Researcher: An arginine on a helix stands out at this site, on a DUF1236 domain-containing protein from Hyphomicrobiales.

The target sequence is: MIVESDVEPATVDFDINVGVAVPETVTLHPLPPRIIELVPAYRNYVYFILADGRIVIVEPSSHKVVYIIA

The starting nanobody is: QVQLQESGGGLVQPGGSLRLSCAASGSSLSNSITGWYRQVPGKERELVATIFARGHEIFADSARGRFTISRGNAKNTVYLQMNNLKPEDTAVYYCWSLSIRNLDDDTWGQGTQVTVSS

Predicted starting complex, target first:
Amino acid sequence: MIVESDVEPATVDFDINVGVAVPETVTLHPLPPRIIELVPAYRNYVYFILADGRIVIVEPSSHKVVYIIA
Amino acid sequence: QVQLQESGGGLVQPGGSLRLSCAASGSSLSNSITGWYRQVPGKERELVATIFARGHEIFADSARGRFTISRGNAKNTVYLQMNNLKPEDTAVYYCWSLSIRNLDDDTWGQGTQVTVSS
Repeated sequence: MIVESDVEPATVDFDINVGVAVPETVTLHPLPPRIIELVPAYRNYVYFILADGRIVIVEPSSHKVVYIIA
Repeated sequence: QVQLQESGGGLVQPGGSLRLSCAASGSSLSNSITGWYRQVPGKERELVATIFARGHEIFADSARGRFTISRGNAKNTVYLQMNNLKPEDTAVYYCWSLSIRNLDDDTWGQGTQVTVSS
């Protein structure tokens, strides 16, 4: 079976801003290859997607938001 | 299934302008990441510009300041406005799109030739 690479949008009850720590309840995913091509500085980072379509990039070591793509 | 059709390519003199269009059918670009790559024969594809679902834009260094990208949601079309064109911009320009629900499954157009020469 081929696993879909879909990522369900997260619903969060905290403000999303650069520097905010992401709770452990939010599932974080490795960046897909196409997105790494777009933002290569973040190639080893993780992400989640908000229900409104924003892509939130998170530093794995600190679990803090470092970049938000709207 | 999304289908992409590029248009607007052609021959232009150095310093000139062209506007490329990428019209989508089968799905809306309003929930997609859409952009442009270009390729010179024998070289790897090069990122040119990208527009994200909420309008965030990314440009390659070679395009920054000269090119702009926009999306007309009513026409389901993404545009690349290319100004101050240089011979180095000569390439086949490809439109591509990704749904935000599946960032591993992109769709590509067939390409449109841009030639910049005197």

How does the binder meet that arginine?

Modeller: Numbering sequentially along each chain, it is target R34. Binder W96, L98 and W108 rest against it, and binder D106 forms a salt bridge with it. Nearby, CDR2 reaches the target's last residue, A70. All structures here are computed, and each outcome comes from comparing predicted interfaces, with nothing measured.

Researcher: The first replacement is H56→E in CDR2. The histidine hydrogen-bonds to target Y67, touches I69 and pairs its backbone with A70. What happens?

Modeller: Predicted affinity rises, making this the best design so far. Glutamate keeps the bonds to target Y67 and A70 and adds one to A70's backbone, which probably outweighs losing I69.

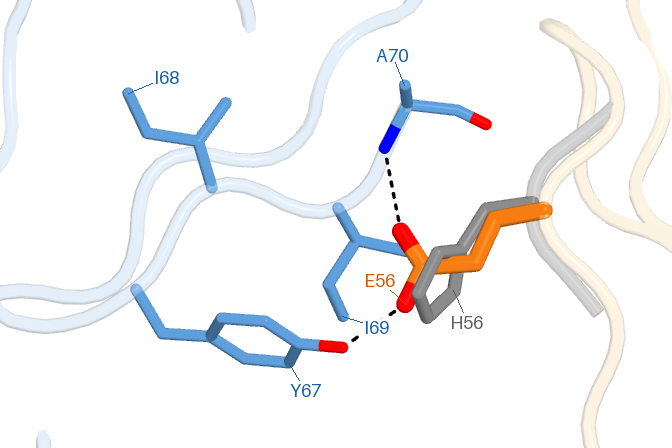
H56→E beside target Y67, I69 and A70, with the old side chain gray, the new one orange and target residues blue. Here and below, any dashes link polar atoms that lie close in one sampled model; the text counts only contacts that most of the models share.

Researcher: Next come A53→V in CDR2, where alanine grazes target G53 and A70, and D106→E in CDR3, at the salt bridge to target R34.

Modeller: The pair is expected to enhance affinity, and both carry forward. Valine settles against target G53, while glutamate preserves the bridge. Closer packing may help, but the effects cannot be separated.

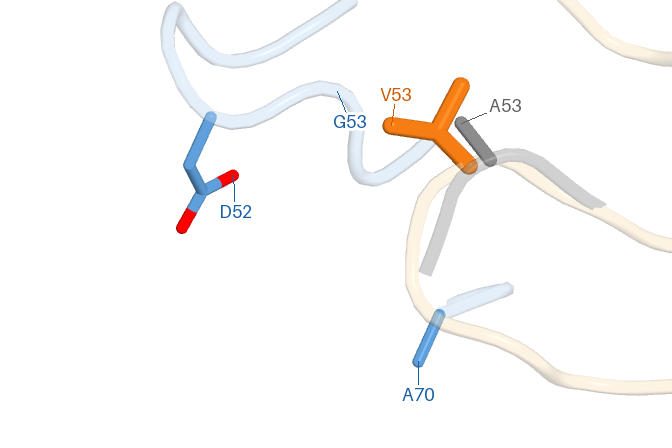
A53→V near target D52, G53 and A70.

Researcher: What about I100→V with D104→Y in CDR3? The isoleucine touches target I49, and the aspartate has no lasting contact.

Modeller: Predicted affinity increases, and both are kept. V100 lies against target G53 and I55, and Y104 against E4, P32 and P33. Binder R101 and N102 gain hydrogen bonds to the backbone of target V7 and E4, though binder L103 leaves I49. Aromatic rings pack well on prolines, so tyrosine plausibly contributes.

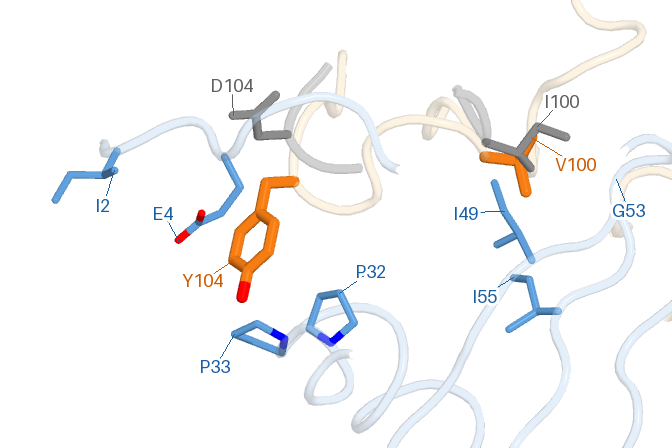
D104→Y and I100→V with target E4, P32, P33, G53 and I55.

Researcher: L103 in CDR3 nestles among target P32, I35, Y47 and I55. What does L103→N do?

Modeller: Predicted affinity falls sharply. Asparagine leaves that pocket for target D6, binder V100 loses I55, and binder R101 loses its bonds to V7. A polar amide probably cannot anchor the loop in such hydrophobic surroundings.

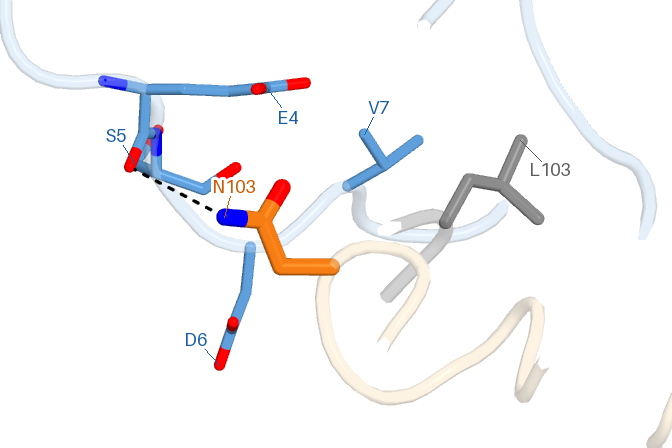
L103→N near target S5, D6 and V7, with the old binder overlaid on the new pose.

Researcher: And S28→T, at a CDR1 serine with no stable hold on the target?

Modeller: Predicted affinity is essentially unchanged, so serine stays. Threonine makes no lasting contact either.

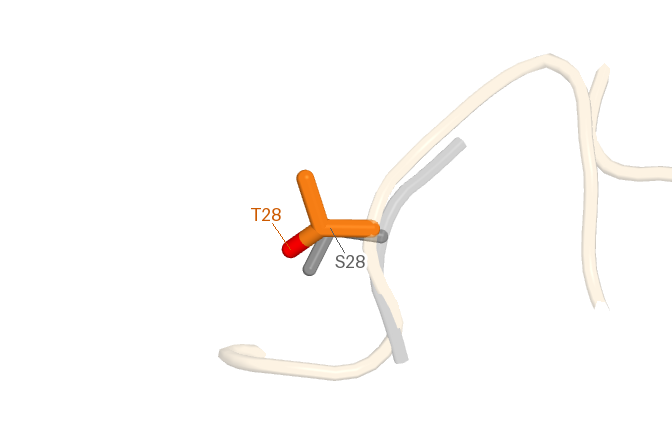
S28→T, with no target residue close enough to show.

Researcher: The next round combines E57→T in CDR2 and D105→N in CDR3. Neither original residue steadily touches the target.

Modeller: Predicted affinity holds about level, and neither is adopted. The new residues also stay off the interface, where removing these charges seems to matter little.

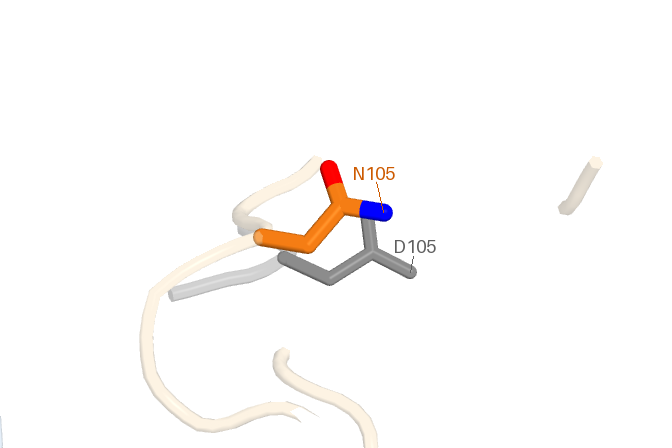
D105→N, with no target residue in range.

Researcher: What if D105→N comes with S99→P, at another CDR3 position lacking steady contact?

Modeller: Predicted affinity rises, and both join the best design so far. Neither engages the target, so contacts offer no explanation. Proline might stiffen the loop in a useful shape, but it never appears alone.

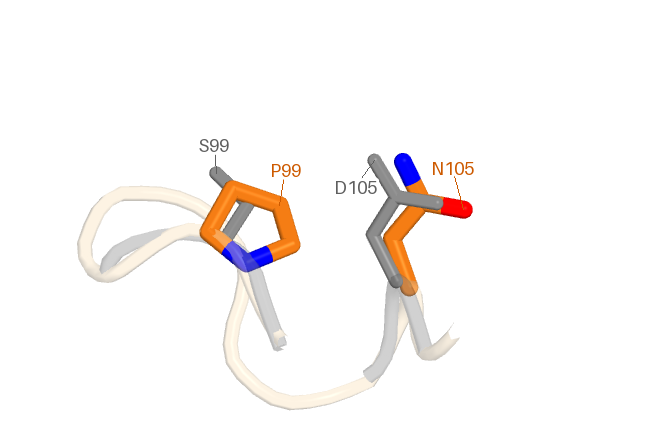
D105→N and S99→P, with no target residue near enough to draw.

Researcher: Now I33→L in CDR1 and G55→L in CDR2. The isoleucine brushes target I35 and I55, and the glycine pairs its backbone with A70.

Modeller: Together they are expected to reduce affinity. L33 touches target I55 and L55 keeps the backbone bond, so the cause is unclear. Glycine may permit a turn that leucine strains.

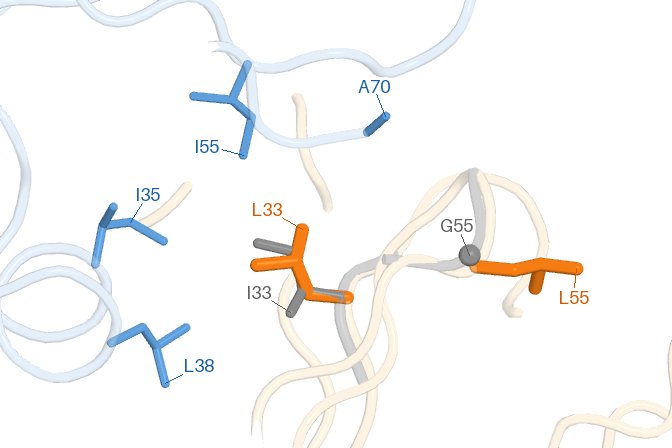
I33→L and G55→L with target I35, L38, I55 and A70.

Researcher: How about I33→W, at that lightly touching position, with Y104→L, where tyrosine covers target E4, P32 and P33?

Modeller: Predicted affinity decreases steeply. Tryptophan reaches target I35, L38, I55 and I69, but L104 retains only P32. Binder T50 loses target L38, and binder V53 and V100 lose G53. The bulky ring may displace its neighbours while leucine covers too little.

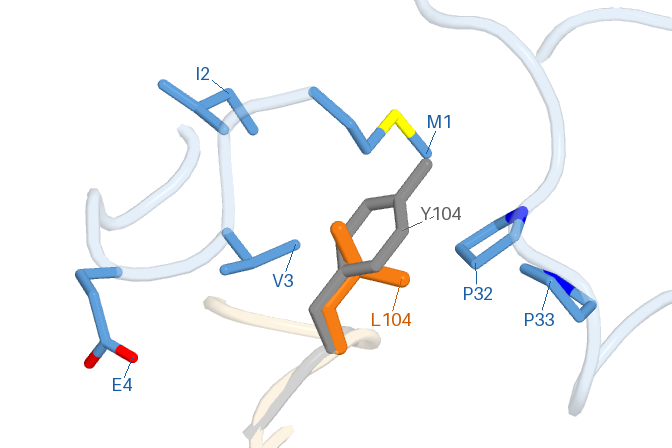
Y104→L beside target E4, P32 and P33.

Researcher: Next are F52→R in CDR2 and V100→E. The phenylalanine rests on target L38 and I69, the valine on G53 and I55.

Modeller: Predicted affinity falls a long way, and the binder cannot be placed reliably. New contacts are therefore uncertain, but burying charges against these nonpolar surfaces is probably costly.

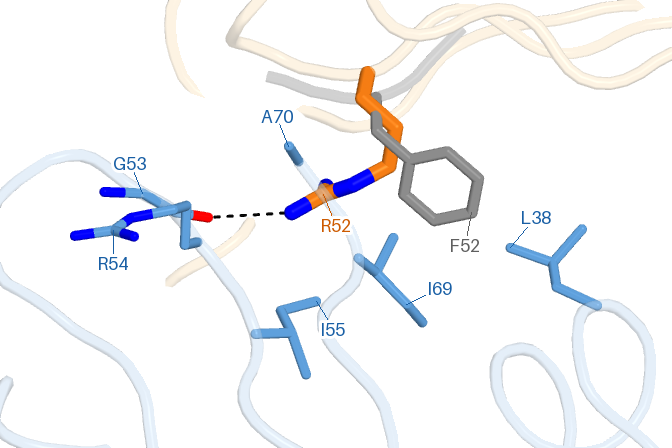
F52→R with target L38, I55 and I69.

Researcher: Binder R54 in CDR2 touches target D52, A70 and the target's own R54, a like charge. Its backbone also bonds to A70. What follows from R54→L?

Modeller: Predicted affinity barely moves, and arginine stays. Leucine keeps the backbone bond and contact with target R54 and A70, but loses D52. Relief from repulsion may offset that loss.

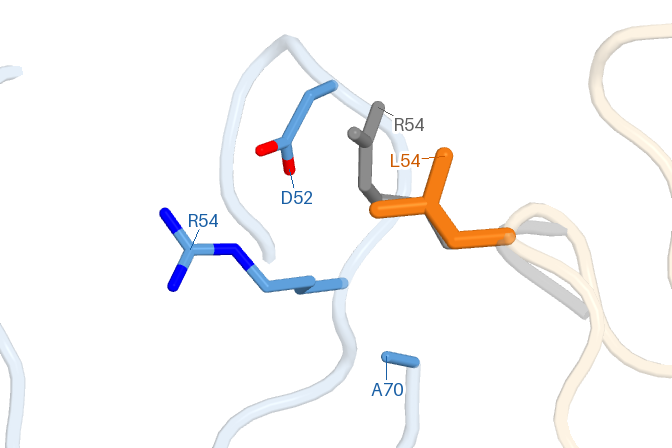
R54→L near target D52, R54 and A70.

Researcher: Consider E56→Q with L103→D. The glutamate bonds to target Y67 and A70, and the leucine fills the pocket by I35 and Y47.

Modeller: This is expected to reduce affinity greatly. Glutamine preserves the hydrogen bonds, whereas aspartate merely skims target S5. Binder V100 gains target I49, but R101 loses its backbone pairing with V7 and Y104 loses E4. Given the asparagine result, the emptied pocket is the likelier cause.

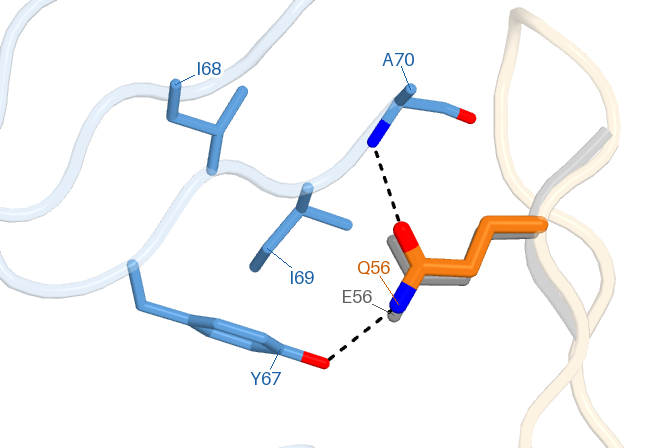
E56→Q beside target Y67 and A70.

Researcher: What does R54→P do to the binder's contacts with target D52, R54 and A70?

Modeller: Predicted affinity decreases. Proline touches target G53, R54 and A70, but the backbone bond to A70 disappears. Proline has no amide hydrogen and restricts the backbone, either of which could explain this.

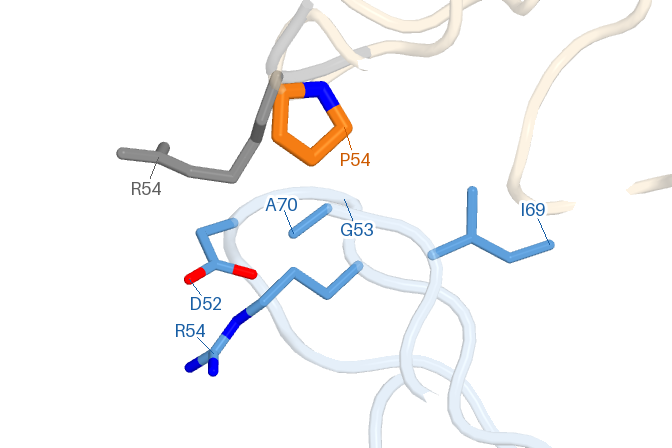
R54→P with target G53, R54 and A70.

Researcher: And R54→W at that same spot, together with I58→W, where the CDR2 isoleucine leans on target L38?

Modeller: Predicted affinity falls. W54 keeps the arginine's partners and bonds to target D52's backbone, while W58 still touches L38. However, binder framework residue Y37 loses target E37, and V100 trades I55 for I49. The added bulk may shift the binder, although its L47 gains E37.

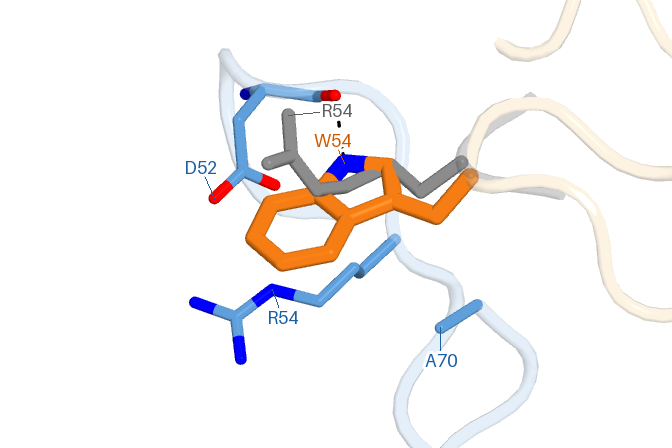
R54→W near target D52, R54 and A70.

Researcher: Then I33→R and L103→M, replacing the isoleucine that grazes target I35 and I55 and the leucine in the pocket?

Modeller: A large decrease in predicted affinity follows. Methionine occupies the pocket and adds target I49, and CDR3 gains hydrogen bonds to D6. Binder R33 touches target I55 and bonds to G53's backbone, but binder Y37 loses its bonds to R34 and E37. A charge crowded against hydrophobic residues may be responsible, though methionine could contribute.

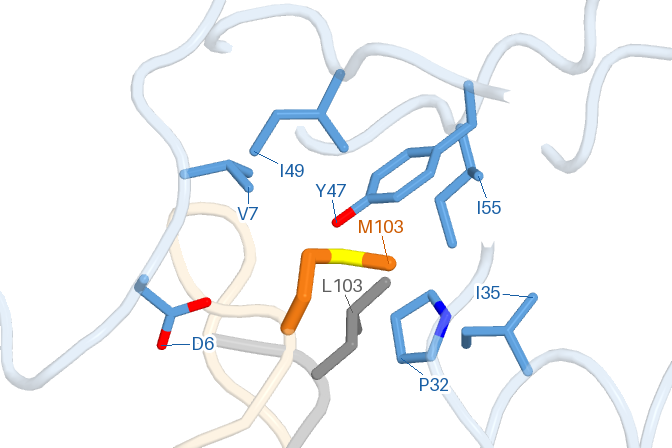
L103→M among target P32, I35, Y47, I49 and I55.

Researcher: What about R54→N alone, replacing the binder arginine that lies along target D52, R54 and A70?

Modeller: Predicted affinity drops markedly. Asparagine holds only target A70, binder V53 loses G53, and binder G55 and E56 lose their backbone pairing with A70. Since leucine is tolerated, nonpolar packing here probably steadies the loop more than charge does.

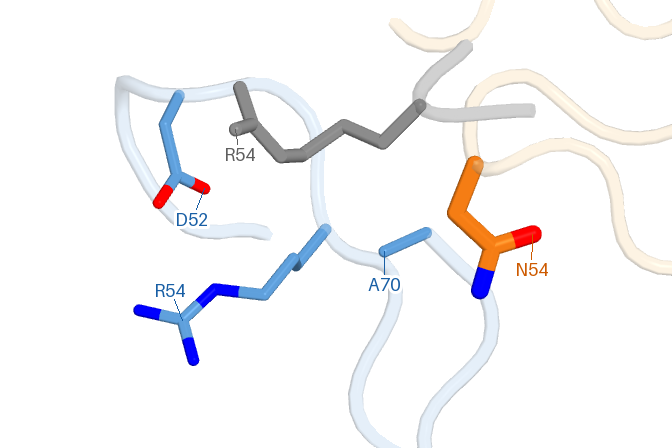
R54→N beside target D52, R54 and A70.

Researcher: How do F52→Y and W96→Y fare? The phenylalanine contacts target L38 and I69, and the CDR3 tryptophan R34 and L38.

Modeller: They are expected to reduce affinity. Y52 keeps both partners and binder V100 gains target I49, but Y96 hardly reaches R34 or L38. The smaller ring likely covers the helix less well, though Y52's hydroxyl might also cost something.

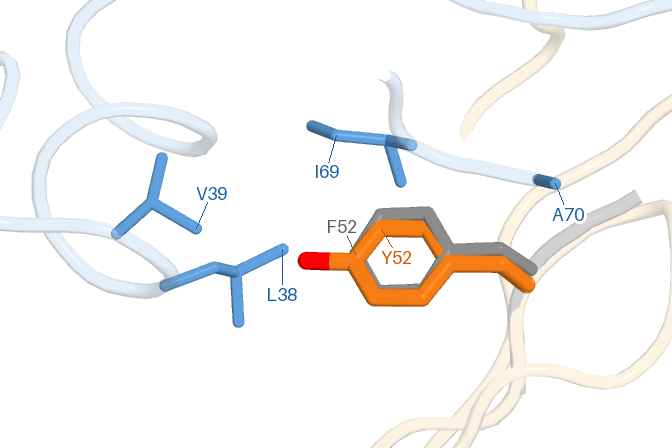
F52→Y with target L38, V39 and I69.

Researcher: Now F52→D, again at target L38 and I69, with R101→A. That CDR3 arginine pairs its backbone with target V7, forms a salt bridge with E8 and touches P9 and I49.

Modeller: Predicted affinity decreases substantially. Binder D52 turns to target A70, bonding to its backbone, and A101 only brushes S5. Binder Y37 loses its bond to target R34, and binder V53 and R54 lose G53 and D52. Both replacements strip away contacts, so either could be responsible.

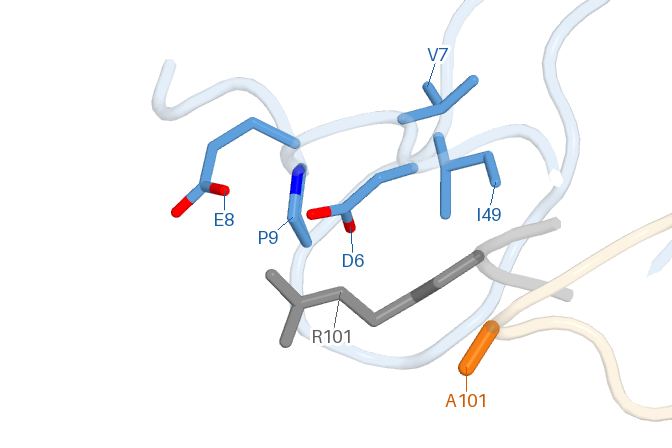
R101→A near target V7, E8, P9 and I49.

Researcher: Which design is best overall?

Modeller: The one from round seven, carrying A53→V, H56→E, S99→P, I100→V, D104→Y, D105→N and D106→E. Its interface is confidently modelled, with predicted affinity far above the start.

Its sequence is: QVQLQESGGGLVQPGGSLRLSCAASGSSLSNSITGWYRQVPGKERELVATIFVRGEEIFADSARGRFTISRGNAKNTVYLQMNNLKPEDTAVYYCWSLPVRNLYNETWGQGTQVTVSS

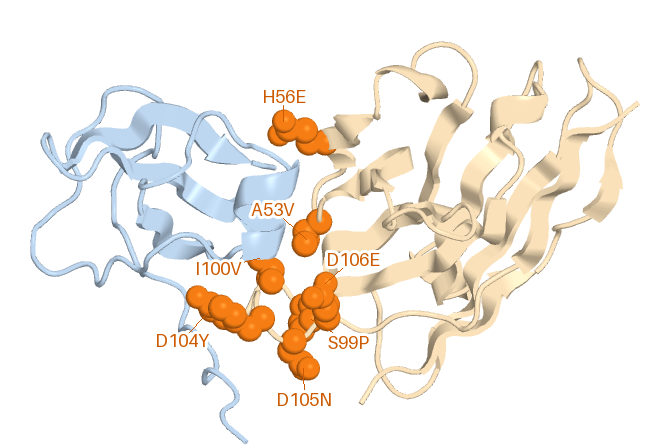
The final complex, with the target pale blue, the binder pale orange and changed side chains as orange spheres.

Researcher: So what does this target want from a binder?

Modeller: The predictions favor hydrophobic anchors edged with hydrogen bonds. Binder L103 fills the pocket of target P32, I35, Y47 and I55, with V100 alongside. Aromatic F52 and W96 cover target L38, and Y104 covers P32 and P33. Around target R34, the favored arrangement has W96, an acid at binder 106 and binder Y37, which also bonds to E37. Binder R101 holds target V7 and E8.

At the target's tail, the predictions favor backbone pairing with A70 through binder 54 to 56: arginine or leucine, then glycine, then glutamate, which also reaches target Y67.

They argue against small polar residues at binder 103 and against asparagine or proline at 54. Less certainly, because these come in pairs, they disfavor charge at 52 or 100 and bulk or charge at 33. Extra contacts are a poor trade when they appear to dislodge existing ones.